Editing a nanobody against an Eggerthellaceae endonuclease domain-containing protein

The target is an endonuclease domain-containing protein from Eggerthellaceae, and this sequence may be just one domain of it: MEKTHRQIMSERAKRLRKEMTRQERKLWYQFLCSYEFPFVTQKVMGNYILDFYCRRLHLSIELDGSQHYEPRGLAYDRVRTTYLECQGIKELRFSNREVDQEFEGVCEVIHREAQSRRPDVMQFQLDFSKLINRS

The starting binder is a nanobody (VHH) of 121 residues: EVQLVESGGGTVQPGGSLRLSCEVSGTLFINAKLGWDRQAPGKQRELVATIRIFSKPKYADSVKGRFAISRDKDKNTVYLEMNNLKPEDTAVYYCDVKQYPGDTPEEEHSWGQGTQVTVSS

Predicted complex (target, then binder):
Amino acid sequence: MEKTHRQIMSERAKRLRKEMTRQERKLWYQFLCSYEFPFVTQKVMGNYILDFYCRRLHLSIELDGSQHYEPRGLAYDRVRTTYLECQGIKELRFSNREVDQEFEGVCEVIHREAQSRRPDVMQFQLDFSKLINRS
Amino acid sequence: EVQLVESGGGTVQPGGSLRLSCEVSGTLFINAKLGWDRQAPGKQRELVATIRIFSKPKYADSVKGRFAISRDKDKNTVYLEMNNLKPEDTAVYYCDVKQYPGDTPEEEHSWGQGTQVTVSS
């Protein structure tokens, strides 16, 4: 039986979860898995797999040293970034060195972005924008 | 892995206040959940308050509004400020830490020897 695109991407995500890098496991187990908002690992999004994703925050975290099924270059990264922006998803990117050597700073950056994207904060900003734009 | 030393217990009158301190030595990871439990004579240990670095404190219903947990990052110390103390708050109070060291899912849980709080007239 021929596999669908969805089935292929699901199988790829499962493999990536089993083969997470040391830095992915560190970020997950030391910070994201116990965070206030629920992150998931290896989220399939269209033609892409996101390292870490929180739907409630519209926030993706990407580690540059993660495994890929696709060759990565400037053109690929630009298309991926455009796709995520069109979905309203903010992407934070970190190197493996930053995770290994500047871990507290990585977590602080993620935390600050997450807090600015809280649903109640985002709703307040939307309500304020509507008040200003009324005519 | 971490060592915890409580202090600040003692005897106070009902309505009084105490400030417990917990000095932590060793490595605290930013995922750490720090907290206070208590155990009264003949009762099971119960959770009093917890704090994580990136979350708001949480409290048992019986102490909300009266107790406040806080952390001093510079001194690696956790505090429990206890106000409007009642006889039912009499217990041994224990500081504890739960955390995930390194990149594994293995949890570490450490606690101290406790400090006695007695509320009596």

The site on the target is mostly helical. One stretch supplies Arg22, Arg25, Lys26, Tyr29, Gln30, Cys33 and Ser34, with Phe31 and Tyr35 in loops, and another supplies Phe103, Glu104, Cys107, Glu108 and His111. Residues are numbered sequentially along each chain, so the nanobody's numbers do not follow an antibody scheme.

All structures and outcomes here are computer predictions of binding, not measurements. Each trial edits the best design so far, called the reference, and is compared with it. The first reference is the starting nanobody, which the model cannot place on the target with confidence.

1. What does Phe54→Tyr do in the binder's CDR2? Result: The variant is neither a better nor a poorer predicted binder to any clear degree, and the reference stays. Tyrosine keeps the aromatic ring and adds a hydroxyl that can form hydrogen bonds. Neither version has a reliable placement on the target, so there is no contact to assign to the ring or to the new group.

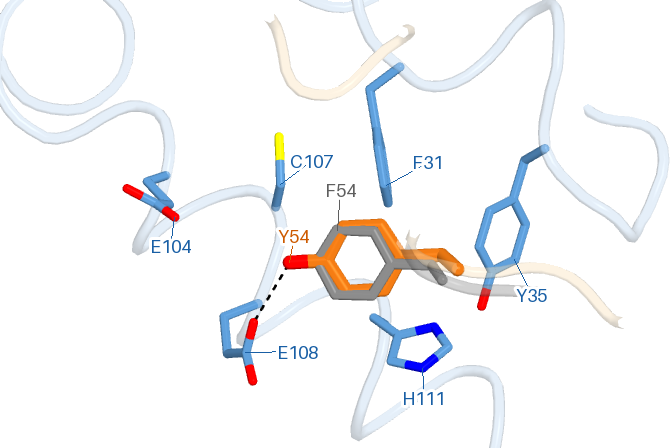
Phe54→Tyr is shown near target Phe31, Tyr35, Cys107, Glu108 and His111, with the old side chain in gray, the new one in orange and the target's residues in blue. These views use one predicted model apiece and draw its polar contacts as dashes; only those that persist from model to model count as bonds in the text.

2. How does Phe54→Ile fare at the same CDR2 position? Result: This is a poorer predicted binder, and the edit is dropped. Isoleucine is still hydrophobic, but it replaces a broad, flat ring with a smaller branched chain. Since tyrosine is tolerated, the position may prefer an aromatic shape, although the placement remains too uncertain to show why.

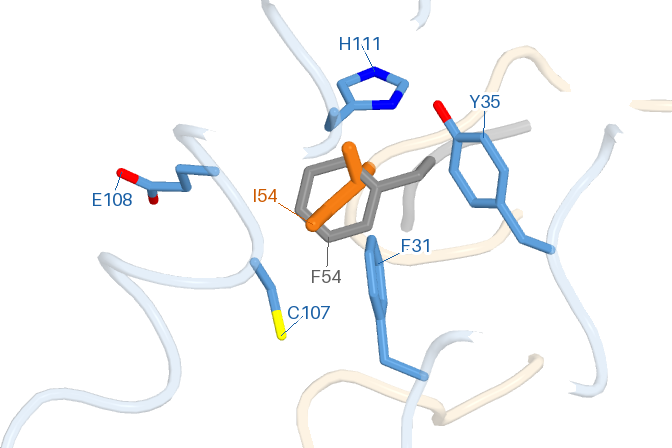
Phe54→Ile is shown with target Phe31, Tyr35, Cys107, Glu108 and His111.

3. What follows from Asp103→Gln in the binder's CDR3? Result: The edit makes a poorer predicted binder and is not kept. Glutamine is longer than aspartate and lacks its negative charge. That charge could be useful at a site containing target Arg22, Arg25 and Lys26, but neither design settles into a pose that could confirm the idea.

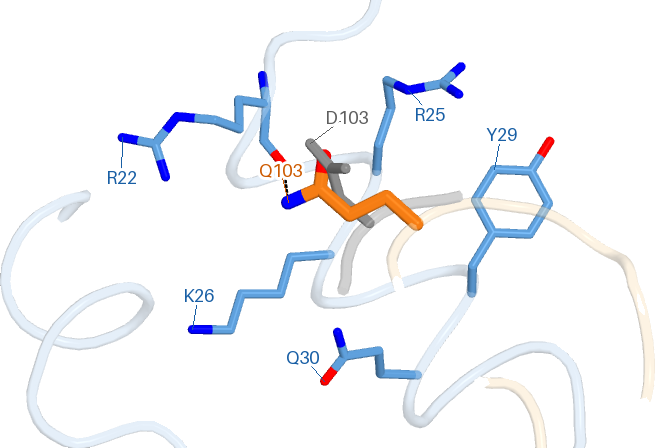
Asp103→Gln is shown with target Arg22, Arg25, Lys26, Tyr29 and Gln30.

4. What if Ile30→Leu in CDR1 is combined with Asp103→Gln and Pro105→Leu in CDR3? Result: Together they give a poorer predicted binder, leaving the reference unchanged. The edits move a side-chain branch, remove a charge and release a backbone constraint. The glutamine is already unfavorable alone and might account for the decline, so little can be said about either leucine. No dependable contacts emerge.

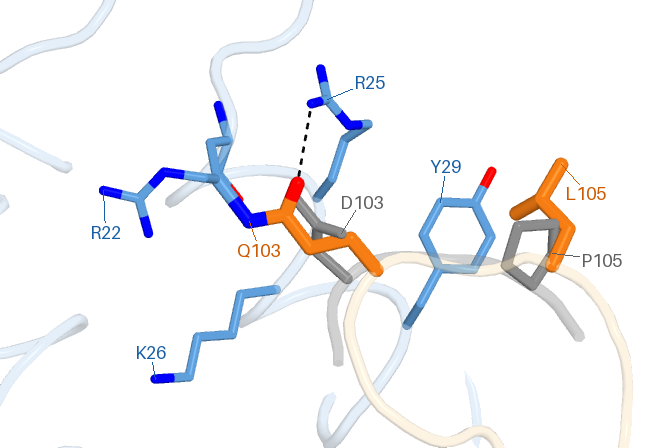
Asp103→Gln and Pro105→Leu are shown with target Arg22, Arg25, Lys26 and Tyr29.

5. How does the binder respond to Phe54→Ile in CDR2 with Tyr100→Phe and Gly102→Arg in CDR3? Result: It becomes a poorer predicted binder, and none of the edits is carried forward. Besides losing the CDR2 ring, it loses a hydroxyl at position 100 and gains a long, positive side chain where glycine has none. Isoleucine at 54 is a drawback by itself, and with the pose unresolved the CDR3 edits cannot be judged separately.

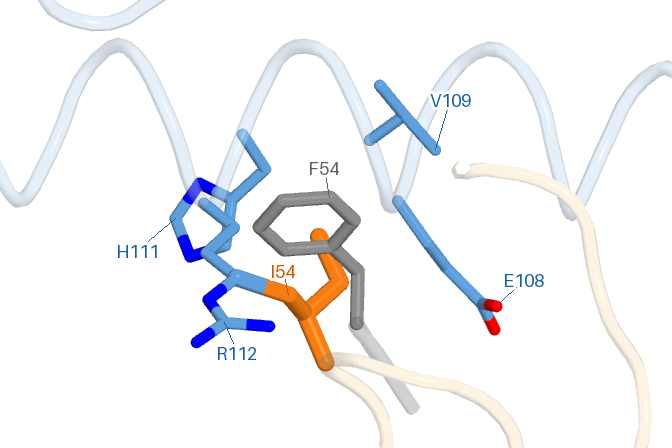
Phe54→Ile is shown with target Glu108, Val109, His111 and Arg112, the old binder being laid onto the new pose.

6. What comes of Asn31→Asp in CDR1 with Pro101→Ala and Gly102→Ser in CDR3? Result: A poorer predicted binder comes out, so the reference holds. Aspartate puts a negative charge in place of a neutral amide, while replacing the adjacent proline and glycine changes which bends CDR3 can adopt. Any of these could matter, and the model offers no trustworthy interface to tell them apart.

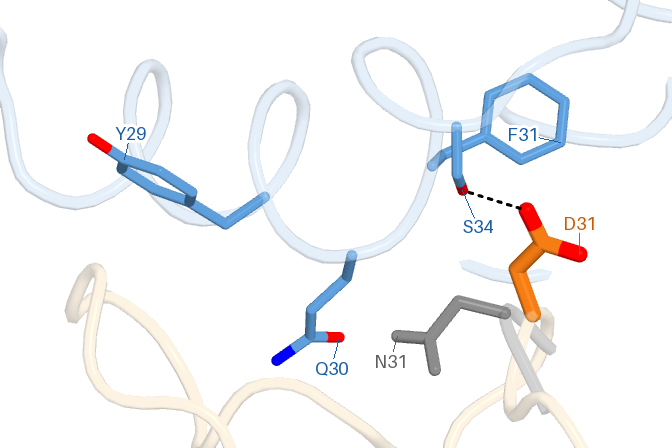
Asn31→Asp is shown with target Tyr29, Gln30, Phe31 and Ser34.

7. What is the effect of Ile30→Pro, Phe54→Trp and Gly102→Leu, one edit in each CDR? Result: The combination is a poorer predicted binder and is set aside. Proline restricts the CDR1 backbone, tryptophan enlarges the CDR2 ring, and leucine adds bulk at a flexible point in CDR3. The binder's position on the target is still uncertain, and the decline cannot be pinned on any one edit.

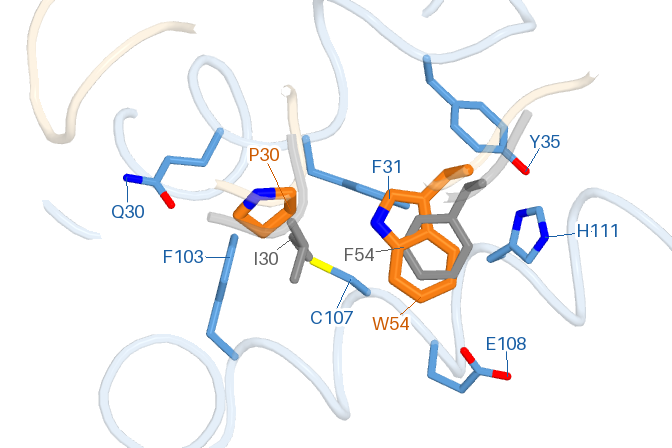
Phe54→Trp and Ile30→Pro are shown with target Gln30, Phe31, Tyr35, Phe103, Cys107, Glu108 and His111.

8. Where do Phe29→Gly and Asn31→Glu in CDR1, with Pro105→Leu in CDR3, leave the design? Result: They leave it a poorer predicted binder, and the starting nanobody remains the reference. CDR1 gives up an aromatic side chain and acquires a negative charge, while CDR3 loses a proline. Both loops may become looser, but there are no reliable contacts to explain the outcome.

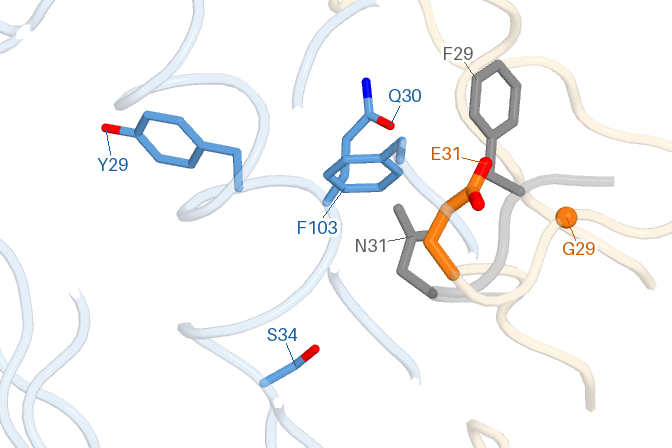
Asn31→Glu and Phe29→Gly are shown with target Tyr29, Gln30, Ser34 and Phe103.

9. What does Pro101→Ser do on its own in CDR3? Result: Predicted binding is essentially unchanged, and the edit is not adopted. Serine is small and polar and allows the backbone more freedom than proline. The proline therefore seems dispensable in this design, though removing it does not bring about a well-defined pose.

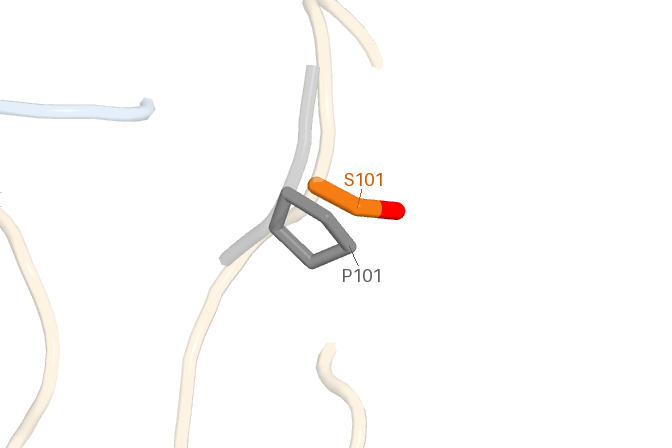
Pro101→Ser is shown with no target residue close enough to be drawn.

10. How does Phe29→Tyr in CDR1 fare? Result: The variant is a better predicted binder and becomes the reference. The model now places the nanobody with confidence, and the binder's new Tyr29 rests against target Gln30. A ring with a polar edge is a plausible neighbor for a glutamine amide. The hydroxyl is the only chemical addition, but it has no identified hydrogen bond to the target, so exactly how it helps is unclear.

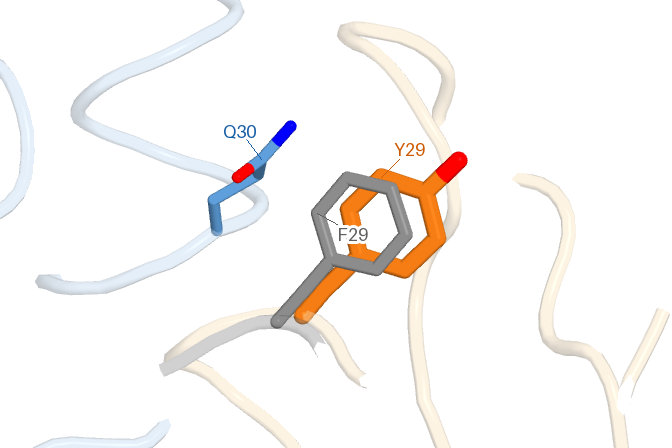
Phe29→Tyr is shown with target Gln30.

11. With that tyrosine in place, what does Pro101→Leu do in CDR3? Result: It yields a much better predicted binder, which takes over as the reference. The proline has no persistent contact with the target, and the leucine only grazes target Gln30. The gains appear at its neighbors: binder Tyr100 now packs against target Cys33, and binder Asp103 gains a backbone hydrogen bond with target Arg25. This suggests that leucine helps by changing how the loop sits. Serine makes no clear difference in the earlier background, so the benefit may depend on leucine's bulk or on binder Tyr29 as well as on losing the proline.

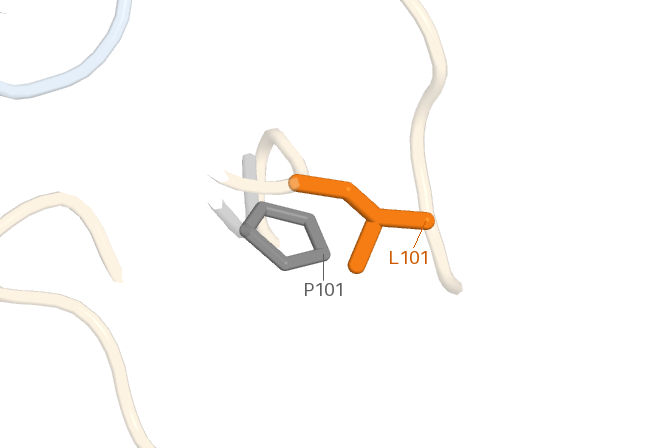
Pro101→Leu is shown with no target residue near enough to be drawn.

12. What happens with Ile30→Val and Ala32→Pro in CDR1, plus Glu107→Ile in CDR3? Result: This design is a better predicted binder, and all three edits pass into the new reference. Binder Ile30 packs against target Gln30, Phe103, Glu104 and Cys107, whereas the shorter valine keeps only Phe103 and Glu104. Binder Asn31 also loses its packing and hydrogen bonds with target Gln30, including one between the two backbones. Positions 32 and 107 of the binder make no lasting target contact before or after. The contacts thus do not explain the gain. A stiffer CDR1 or the removal of a negative charge might contribute, but no edit is isolated.

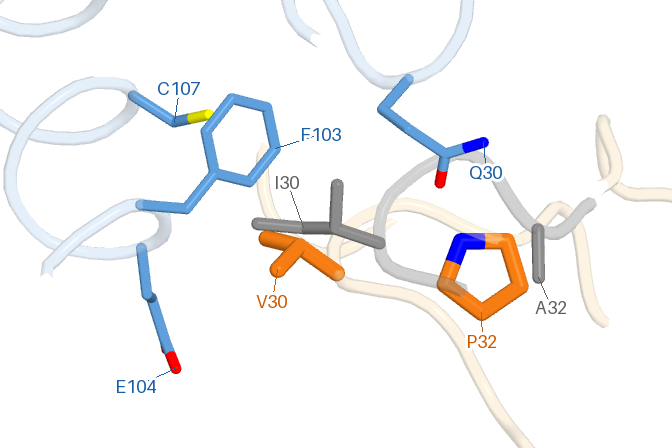
Ile30→Val and Ala32→Pro are shown with target Gln30, Phe103, Glu104 and Cys107.

13. What is the effect of Tyr100→Phe alone in CDR3? Result: The variant is about as good a predicted binder as the reference, which keeps its tyrosine. Either ring lies against target Tyr29 and Cys33, and the backbone hydrogen bond with target Gln30 persists. The hydroxyl appears to add little, which fits a position that works through its ring and its backbone.

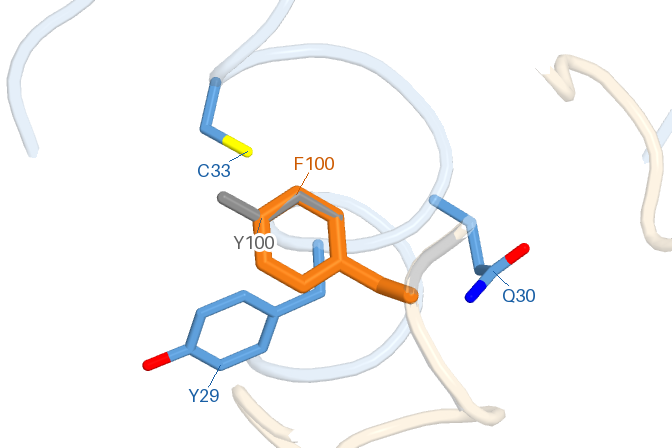
Tyr100→Phe is shown with target Tyr29, Gln30 and Cys33.

14. What does Asn31→Leu do in CDR1? Result: The binder that carries it is a poorer predicted binder, so asparagine stays. The asparagine lightly brushes target Gln30, Phe31 and Ser34. Leucine packs against target Phe31, a natural hydrophobic partner, but binder Val30 next door loses its contact with target Glu104. The leucine may shift the loop, or suit the polar surroundings of target Gln30 and Ser34 less well. A new hydrophobic contact does not guarantee a better interface.

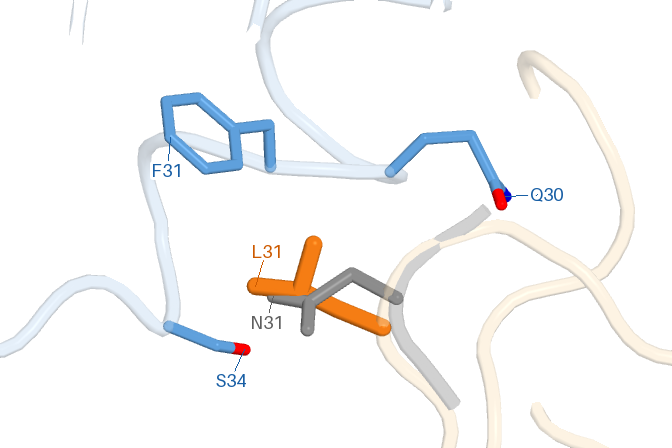
Asn31→Leu is shown with target Gln30, Phe31 and Ser34.

15. How does Gly102→Pro in CDR3 turn out? Result: It produces a much poorer predicted binder and is rejected. The glycine's backbone forms a hydrogen bond with target Gln30, while proline makes only glancing contact with that residue. Binder Leu101 picks up a backbone hydrogen bond with Gln30 instead, which evidently does not compensate. Proline has no backbone NH to donate and cannot adopt many of glycine's conformations, and either limitation could disturb the fit of this turn.

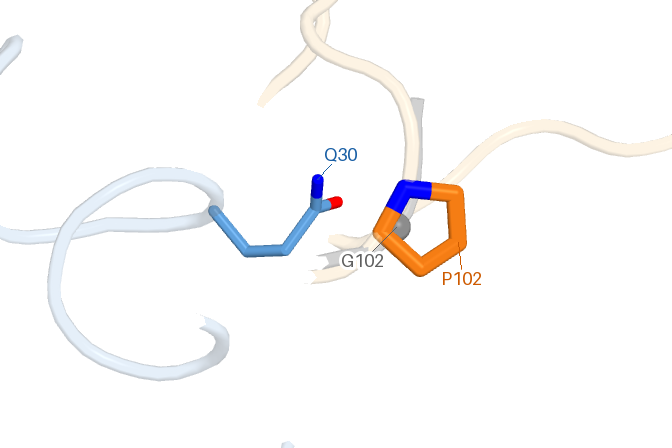
Gly102→Pro is shown with target Gln30.

16. What does Pro105→Thr do farther along CDR3? Result: Here the outcome is a much poorer predicted binder, and the proline is retained. Both residues pack against target Tyr29, so no lost partner accounts for the drop. Proline offers a compact, nonpolar ring that sits well on aromatic faces, and it also restrains the backbone. The more polar, less constrained threonine may be weaker in both roles.

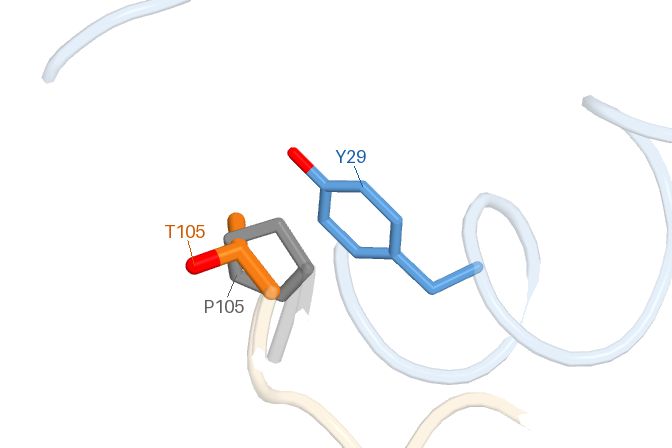
Pro105→Thr is shown with target Tyr29.

17. And what about Pro105→Tyr at the same position? Result: Tyrosine gives a poorer predicted binder than the reference, so it is not kept. It packs against target Tyr29 just as proline does, and again the contacts leave the decline unexplained. An aromatic ring may recover some of the packing, which would fit a smaller penalty than threonine's. Neither replacement reproduces proline's hold on the backbone.

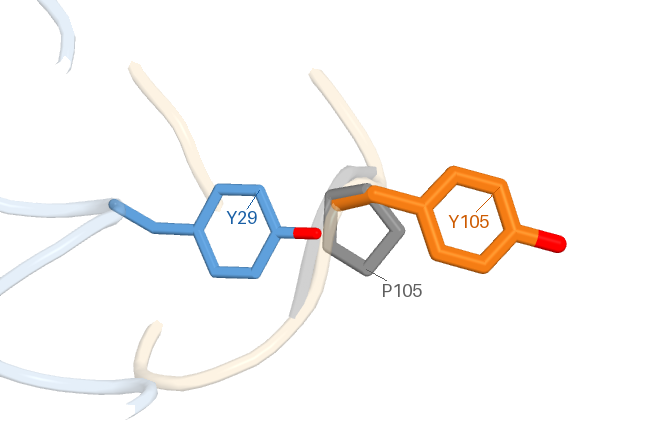
Pro105→Tyr is shown with target Tyr29.

18. What results from Val30→Met in CDR1, Arg52→Glu in CDR2 and Tyr100→Leu in CDR3? Result: The set makes a much poorer predicted binder, and the reference stands. Binder Met30 keeps the valine's contacts with target Phe103 and Glu104, reaches target Cys107 and adds a backbone hydrogen bond with target Gln30. Reversing the charge at binder position 52 removes a faint contact with target Ser34. Binder Leu100 keeps the packing on target Tyr29 and the backbone hydrogen bond with target Gln30, but no longer meets target Cys33. The lost ring and the charge reversal are both plausible costs, yet these edits are only tried together and none can be singled out.

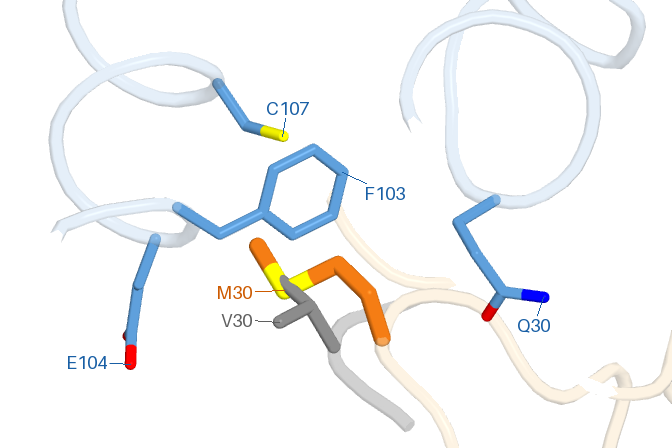
Val30→Met is shown with target Gln30, Phe103, Glu104 and Cys107.

The best design overall is the one from trial 12, which carries Phe29→Tyr, Ile30→Val, Ala32→Pro, Pro101→Leu and Glu107→Ile. It is a much better predicted binder than the starting nanobody, and its interface is modelled with confidence.

Its sequence is: EVQLVESGGGTVQPGGSLRLSCEVSGTLYVNPKLGWDRQAPGKQRELVATIRIFSKPKYADSVKGRFAISRDKDKNTVYLEMNNLKPEDTAVYYCDVKQYLGDTPEIEHSWGQGTQVTVSS

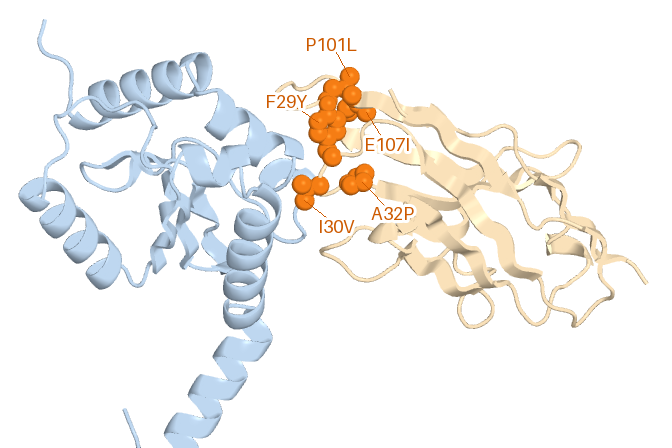
The whole final complex is shown with the target in pale blue, the binder in pale orange and the side chains that differ from the start as orange spheres.

What does this target want from a binder? The predictions favor a CDR3 that fits closely along the target's stretch from Arg22 to Cys33. Binder position 100 suits an aromatic ring, either tyrosine or phenylalanine, against target Tyr29 and Cys33. The backbones of binder Tyr100 and Gly102 hydrogen-bond with target Gln30, and leucine between them is favored despite hardly meeting the target. Binder Asp103 packs against target Arg22, Arg25 and Lys26 and forms a backbone hydrogen bond and a salt bridge with Arg25, which argues for keeping its negative charge. Binder position 105 does best with proline against target Tyr29.

Elsewhere, the predictions favor tyrosine at binder position 29, beside target Gln30, and the small, polar asparagine at 31. The hydrophobic binder Val30 rests on target Phe103 and Glu104, though its advantage is seen only together with binder Pro32 and Ile107. Binder Phe54 lies against target Phe31, Cys107, Glu108 and His111, a surface that appears to suit an aromatic ring. In the framework, binder Lys73 forms a salt bridge with target Glu104, a pairing that no trial tests.

The predictions weigh most heavily against proline at binder position 102 and threonine at 105, and also against tyrosine at 105 and leucine at 31. Isoleucine at 54 and glutamine at 103 look unfavorable too, although that evidence comes from designs without a reliable pose.